Side-chain swaps in a minibinder against an S24 family peptidase

The target is an S24 family peptidase from Atopobiaceae.

Target sequence: MYYVPGRAGQTMSVFGDNIARLRAEHDMSQRALAARLDITNGTVAAWETRDTLPDYSRIKRIAEIFDVSVPQLFARYIPSRSDEEFSSDEVRVYGKIAAGTPIEMEEGDYGFPCPSYLTRRHPKAFFLEVEGESMNRVLPNGCYALVDPERRRVTGGRAYAVCVNGYNATIKRVRVLENGIELDPDSTDPTFHPKIYDSTVPDTETVTIIGEVIWYTVPFDFGI

Starting binder: MTKKEILKKIKEYKRAYKIYKKTGDEKALEDIKEFEDNADIYLSYLNDEQRYEFFEILDEIEK

Modelled complex:
Amino acid sequence: MYYVPGRAGQTMSVFGDNIARLRAEHDMSQRALAARLDITNGTVAAWETRDTLPDYSRIKRIAEIFDVSVPQLFARYIPSRSDEEFSSDEVRVYGKIAAGTPIEMEEGDYGFPCPSYLTRRHPKAFFLEVEGESMNRVLPNGCYALVDPERRRVTGGRAYAVCVNGYNATIKRVRVLENGIELDPDSTDPTFHPKIYDSTVPDTETVTIIGEVIWYTVPFDFGI
Amino acid sequence: MTKKEILKKIKEYKRAYKIYKKTGDEKALEDIKEFEDNADIYLSYLNDEQRYEFFEILDEIEK
């Protein structure tokens, strides 16, 4: 295994590691950075050797000095590919989605970070907030499931956001049957049961595939 | 301080930030400054992964 030489005196924090790395990339000493920020060398050294952090206004100035985003100062650096592979984009979060609803940005709401490699591969993808325990073996209650609405062709056993009779989307594993479709939970709770929608039965409910679940993340307040 | 309490502070910050950007409301600006002045306290309860997430959320709010 090839060892990449590390810097002597590696820090205990991601922020400290990033400051040391970014200073080196900009040919900037701790003293030079401290002068730019109107603080002491000792303060910069503390950021790099201990778990101490500047105030938010100073964090913003550091980001400006190094021409990076504030989140990048706190992102783990993996020095092996293009840096754009570790960037993120804002992706819209929906609590509810009905069949036939255009995917549009909600006024007054926010997106949530999604790795840019996913947004480039799935440019129309959006987050759907998972509600309930029917998929809890793979999608915890309260997580944000990344749904690609361009991936509606069912491959048996994969997870999809689906609407039944146009009602709000839910997530289930989907199987195409000879005369219908089966929606399967994936849960530790045995009270959730598979449901079959047989196209030969009169008044069968309509199942609309919204898109495939390709990834998920958890919000900041996810209780683990 | 709990993670739920920190998330509540972030939601209050988002609301104040939107109000201030729309109207220039001075109370909203005070709420923004209070959050920013206390951010180091919130961060002290967070690990490195949570700190990254914290600033990702703030960056999106501030866009």

All structures and binding effects here are computed rather than measured, and may be mistaken.

D48L+E62V: a far worse binder than the start, by prediction. In the starting binder's third helix, Asp48 rests against target Val14 and Glu62 hydrogen-bonds to target Tyr56. Valine cannot make that bond, but the variant has no reliable placement on the target, and neither swap can be blamed alone. The start remains the incumbent, the design on which the next swaps are made.

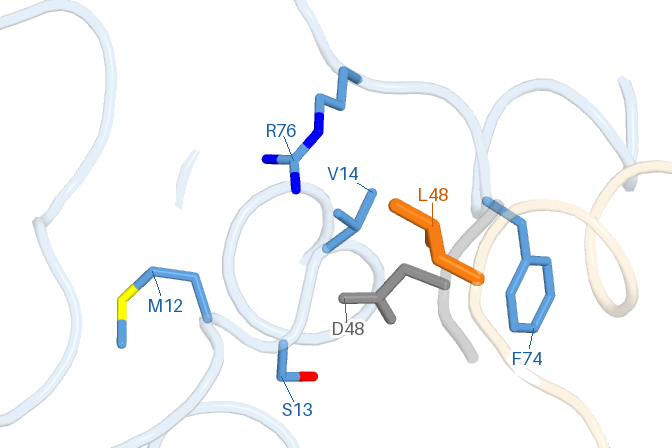
D48L near target Val14 and Arg76, with the old side chain gray, the new one orange and target residues blue. Dashes in these pictures mark polar contacts in a single prediction; the text follows the consensus of the predictions, so the two can differ.

With K14E+R51K, the modelled complex seems about as tightly bound. Binder position 14, in the first helix, has no stable contact before or after. Lys51 keeps arginine's salt bridge to target Asp51 and contact with Leu53, and also reaches Phe74, suggesting that either positive side chain can serve here. Neither swap is kept.

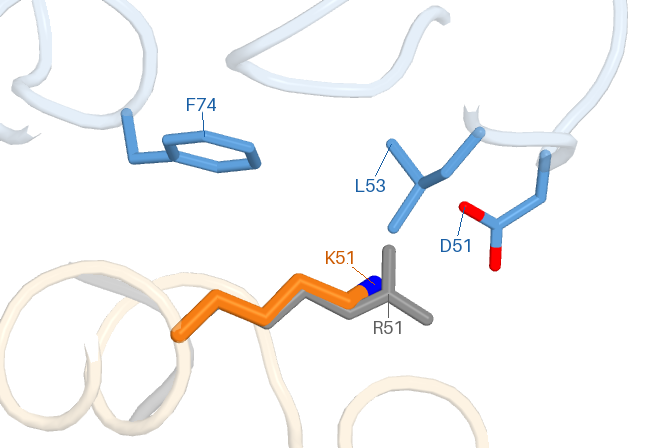
R51K beside target Asp51, Leu53 and Phe74.

After E36Q+E60M, the binder is predicted to gain affinity over the incumbent. In the second helix, Gln36 stays against target Tyr56 but gives up a salt bridge to target Lys60. Binder Glu60 had no steady partner, whereas Met60 lies across target Ser88, Asp89, Glu90 and Pro113. A flexible, uncharged side chain plausibly suits that acidic strand better than another acid. The first helix also picks up contacts with target Asp109, Tyr110 and Phe220. Both swaps carry forward and share the credit.

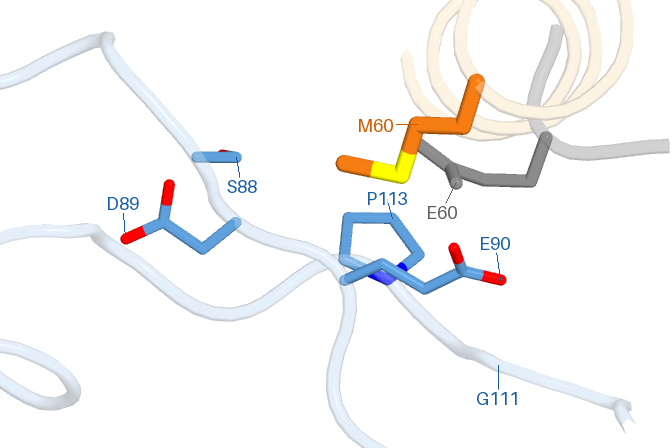
E60M beside target Ser88, Asp89, Glu90 and Pro113.

Note that R51K+Y52R is expected to weaken the complex. This time binder Lys51 loses the salt bridge to target Asp51, and binder Glu49 loses its bridge to target Arg76. Arg52 keeps tyrosine's contacts with target Pro71, Phe74 and Ala75, but brings a charge to a nonpolar patch. Since R51K was tolerated earlier, Y52R is the likelier cause, though it is not isolated. The incumbent stays.

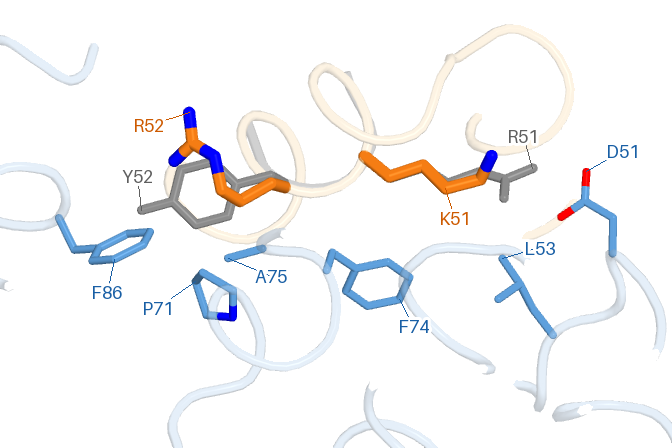
Y52R and R51K with target Asp51, Leu53, Pro71, Phe74 and Ala75.

The short version for D48A+R51M: likely worse binding, as computed. Ala48 touches target Thr11 and Val14 but lacks aspartate's hydrogen bond to the Val14 backbone. Met51 still covers target Leu53 and Phe74 but cannot pair with Asp51. First-helix links to target Asp109 also disappear. Nonpolar contact apparently does not replace these polar interactions, and the pair is dropped.

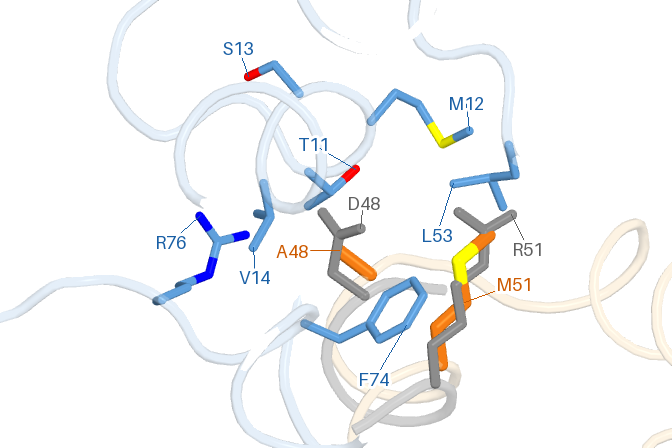
D48A and R51M with target Thr11, Val14, Leu53 and Phe74.

From what the model says, K14R+Q50Y likely diminishes binding. Arg14 keeps the incumbent's salt bridge to target Glu90, but trades a hydrogen bond to the Asp109 backbone for contact with Tyr110. Tyr50 lies against target Phe220 and Phe222, without glutamine's bond to the Phe220 backbone. The lost bonds may outweigh the added aromatic contact. The incumbent holds.

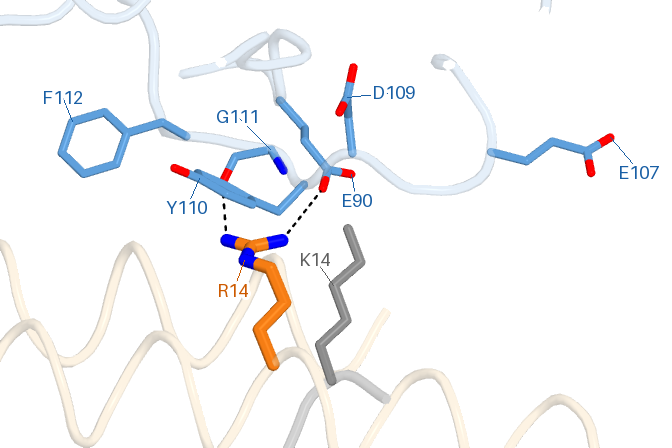
K14R near target Glu90, Asp109 and Tyr110.

L7I+D48F: a much worse binder, according to the prediction. Ile7 retains target Phe220 and adds Tyr110. Phe48 meets target Val14 and Arg76, but its ring cannot accept the backbone hydrogen bond from Val14. That loss, with the added bulk, seems the likelier problem. Neither swap is kept.

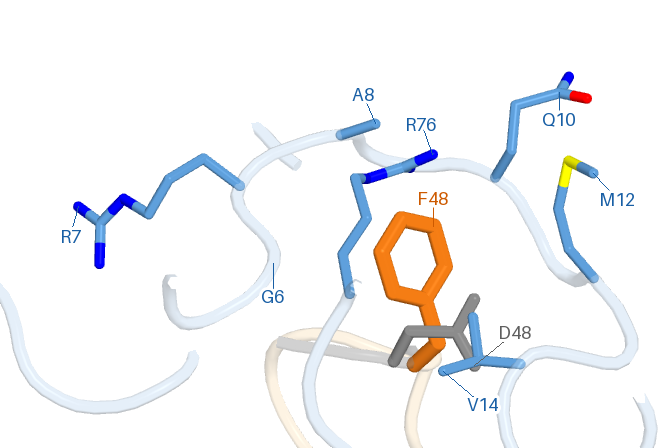
D48F near target Met12, Val14 and Arg76.

With E12Q+D40N+R51S+E56D, the modelled complex seems far more loosely bound. Binder Glu12 and Asp40 had no steady partners. Serine removes the charge that Arg51 offered target Asp51, and aspartate shortens the side chain with which Glu56 reached target Ser88. Either could matter, but the new arrangement is too uncertain to tell. The incumbent stays.

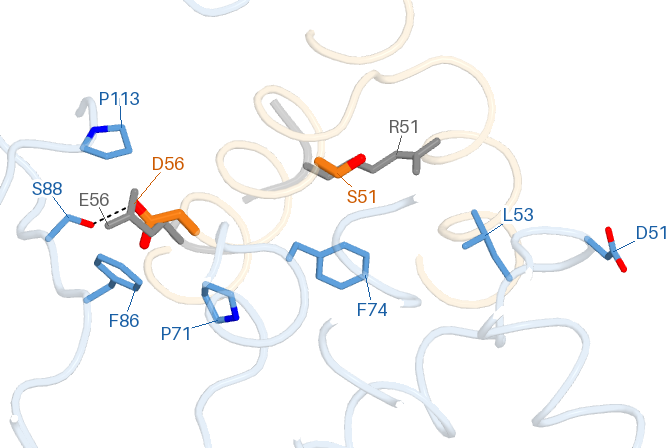
R51S and E56D with target Asp51, Leu53, Ser88 and Pro113.

After R51E+E62K, the binder is predicted to suffer a large loss in affinity. Both swaps reverse a charge, and no dependable bound structure emerges. In the incumbent's geometry, Glu51 would face target Asp51 and probably be repelled, while Lys62 would replace the hydrogen-bond partner of target Tyr56. Both are discarded.

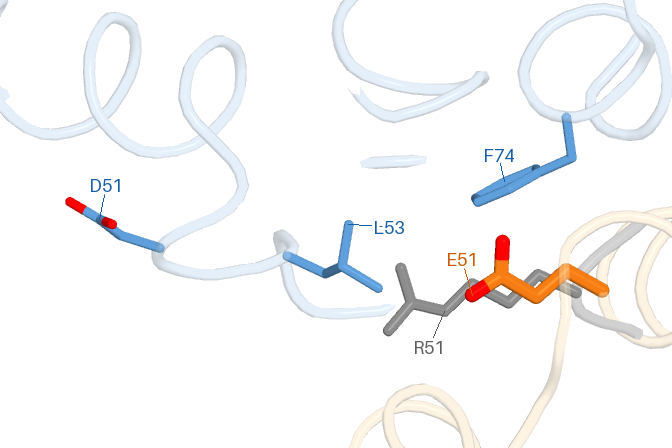
R51E with target Asp51, Leu53 and Phe74.

Note that K11H+R15K+Q50I+E62H is expected to weaken the complex. His11 keeps the contact with target Tyr110, and Lys15, like the arginine before it, only grazes the target loop around Glu107. Ile50 stays on target Phe220 but loses the bond to its backbone, while His62 merely brushes target Tyr56, to which glutamate was hydrogen-bonded. Those losses may explain the result, despite new contacts elsewhere. The incumbent holds.

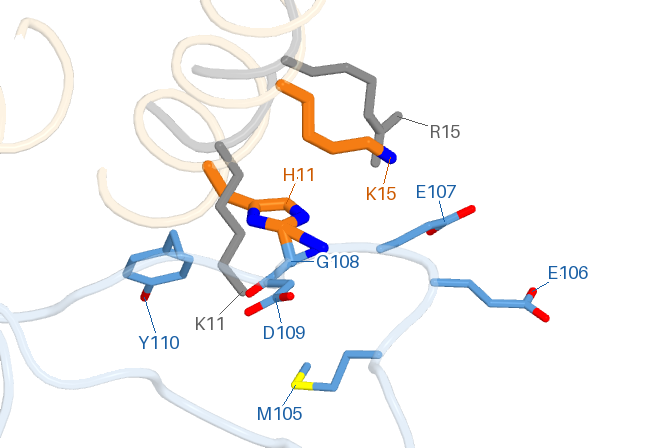
K11H and R15K near target Glu106, Glu107, Gly108 and Tyr110.

The short version for Q50W+F54M+F55M+E62Y: much worse predicted binding. Binder Phe54 only skimmed target Phe220, but Phe55 sat among target Tyr56, Ile59, Val70, Pro71 and Phe74. Changing that central residue along with the hydrogen-bonding Gln50 and Glu62 may disturb too much at once, though there is no trustworthy structure to confirm it. None is kept.

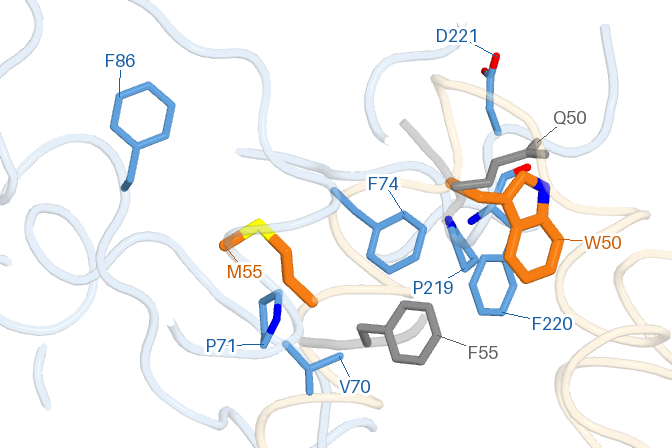
F55M and Q50W, overlaid on the earlier design's pose, with target Val70, Pro71, Phe74 and Phe220.

From what the model says, L7R+D48K+E53N+E62Y likely diminishes binding greatly. Leu7 had offered target Phe220 a nonpolar surface, while the binder's acids at 48, 53 and 62 hydrogen-bonded to the target's Val14 backbone, Phe220 backbone and Tyr56, respectively. The variant cannot be placed with confidence, so which change matters most is unknown. The incumbent stays.

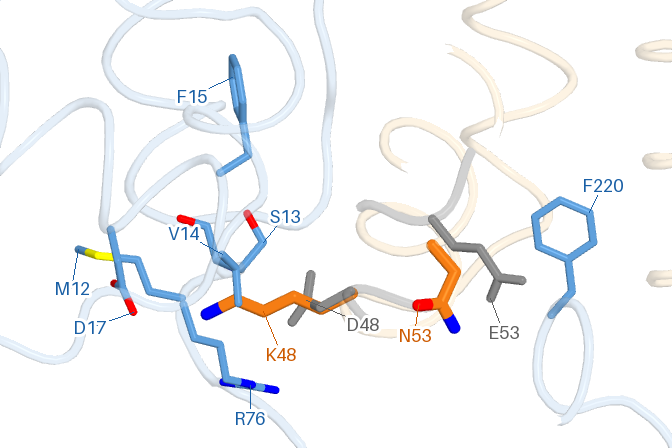
D48K and E53N, overlaid on the earlier design's pose, with target Val14, Arg76 and Phe220.

K14R+E56Q: a better binder, by prediction. Arg14 exchanges lysine's links to target Glu90 and Asp109 for contact with Tyr110 and a hydrogen bond to the Gly111 backbone. Gln56 keeps glutamate's bond to target Ser88 and contact with Pro113, while shedding a negative charge near an acidic strand. K14R also appeared in a losing design, so this neutralization may be what helps, but the swaps are not separated. Both enter the new incumbent.

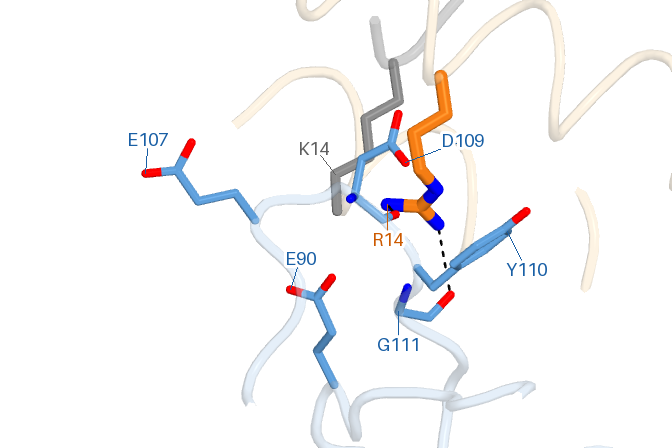
K14R near target Glu90, Asp109, Tyr110 and Gly111.

With K3Q+Q36L, the modelled complex seems much more loosely bound. Binder Lys3 lay along target Phe220 and Phe222, whereas Gln3 finds no stable partner. Leu36 still meets target Tyr56, but the binder shifts, and its first helix loses contacts with target Pro219, Phe220 and Glu129. That loosening may account for the drop, whichever swap triggers it. The incumbent holds.

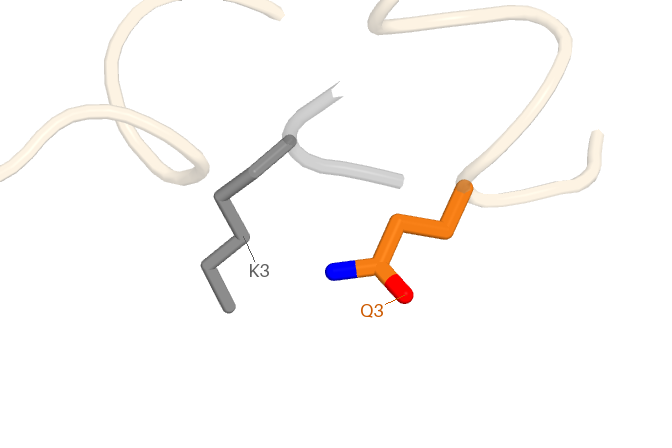
K3Q, with the old binder overlaid on the new pose and no target residue near enough to draw.

After K4Q+F55L, the binder is predicted to roughly match the incumbent in affinity. Gln4 loses lysine's contact with target Phe222. Leu55 reaches the same target residues as phenylalanine, namely Tyr56, Val70, Pro71 and Phe74, suggesting that this hydrophobic patch does not require an aromatic ring. Neither swap is carried forward.

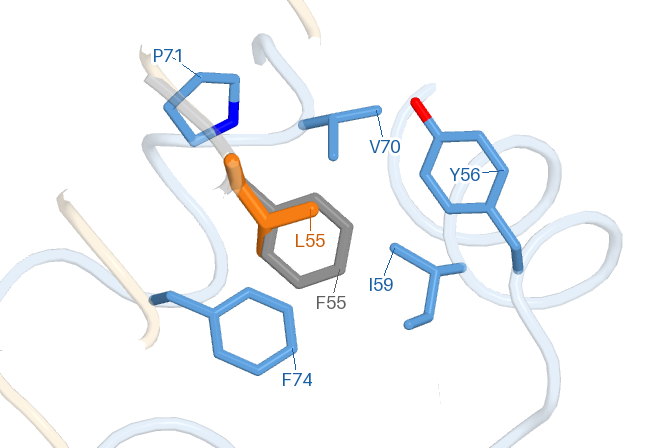
F55L among target Tyr56, Ile59, Val70, Pro71 and Phe74.

Note that D48Y+E49D+R51E+I57K is expected to weaken the complex severely. Asp49 preserves the salt bridge to target Arg76, but Tyr48 hydrogen-bonds to target Asp51 instead of the Val14 backbone. Binder Glu51 loses the bridge to target Asp51, probably through like-charge repulsion. Lys57 leaves the nonpolar surface of target Phe112, Pro113 and Phe220 that isoleucine covered, and the whole binder shifts. The incumbent stays.

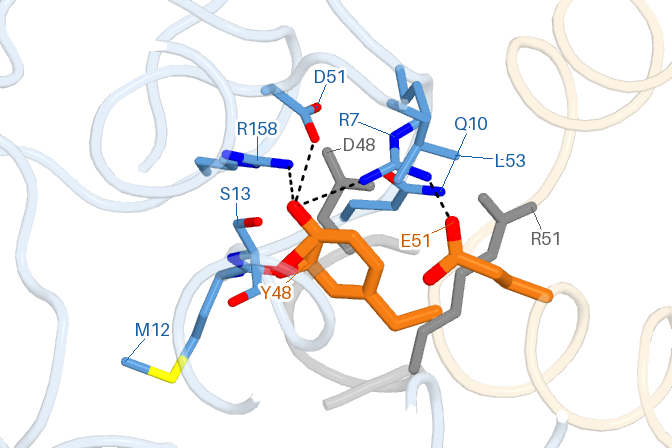
D48Y and R51E with target Ser13, Asp51 and Leu53.

The short version for L7F+K11R+A39V+D40T: likely better binding, as computed. In the first helix, Phe7 keeps target Phe220 but not Pro219 or Phe222, and Arg11 gives up a salt bridge to target Glu129, only grazing Tyr110. In the second, Val39 settles against target Tyr56, which alanine hardly reached, and Thr40 hydrogen-bonds to the target's Pro54 backbone, where aspartate had no steady contact. The second helix's gains plausibly outweigh the first's losses. All four swaps carry forward.

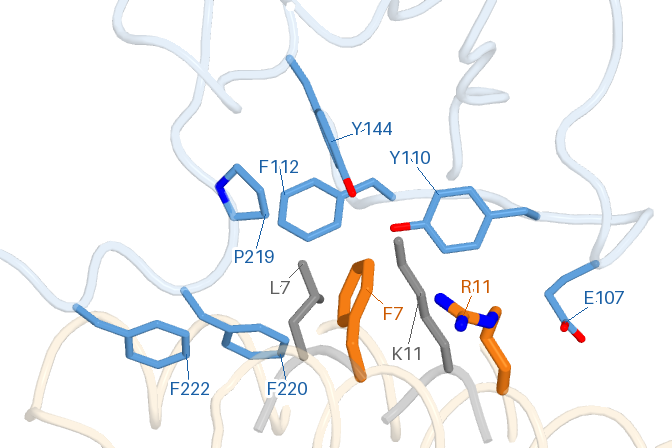
L7F and K11R with target Tyr110, Pro219, Phe220 and Phe222.

From what the model says, R15Y+Y45V likely has little effect on binding. Tyr15 loses arginine's salt bridge to target Glu107, and binder position 45 has no stable contact in either form. That bridge may therefore contribute little. Neither swap is kept.

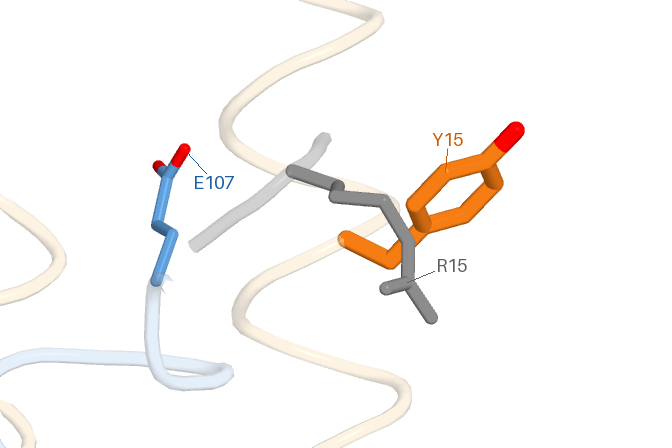
R15Y with target Glu107.

The best design overall carries L7F+K11R+K14R+E36Q+A39V+D40T+E56Q+E60M. It is predicted to bind far better than the start, with a confidently modelled interface.

Final binder: MTKKEIFKKIREYRRAYKIYKKTGDEKALEDIKEFQDNVTIYLSYLNDEQRYEFFQILDMIEK

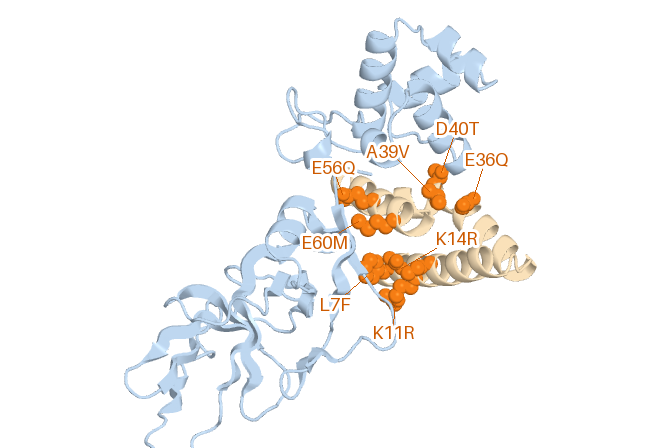
The whole final complex, with the target pale blue, the binder pale orange and side chains that differ from the start as orange spheres.

The predictions favor a binder whose third helix carries the interface. Its Tyr52 and Phe55 cover the hydrophobic patch around target Pro71 and Phe74, with leucine apparently tolerated at 55, while its Ile57 covers target Phe112, Pro113 and Phe220. Around these, the favored polar pairs are binder Asp48 with the target's Val14 backbone, an acid at 49 with target Arg76, a positive residue at 51 with target Asp51, Glu53 with the target's Phe220 backbone, and Glu62 with target Tyr56. Facing the target's acidic strand from Ser88 to Glu90, uncharged Gln56 and Met60 are favored.

The other helices lend support, with nonpolar binder residues at 7 and 10 against target Phe220, Arg14 near target Glu90, Val39 on target Tyr56, and Thr40 bonded to the target's Pro54 backbone. The predictions disfavor replacing binder Asp48, Gln50 or Glu62, removing the positive charge at 51, and placing positive charges at 52 or 57. Because every design combines swaps, each of these preferences remains an inference.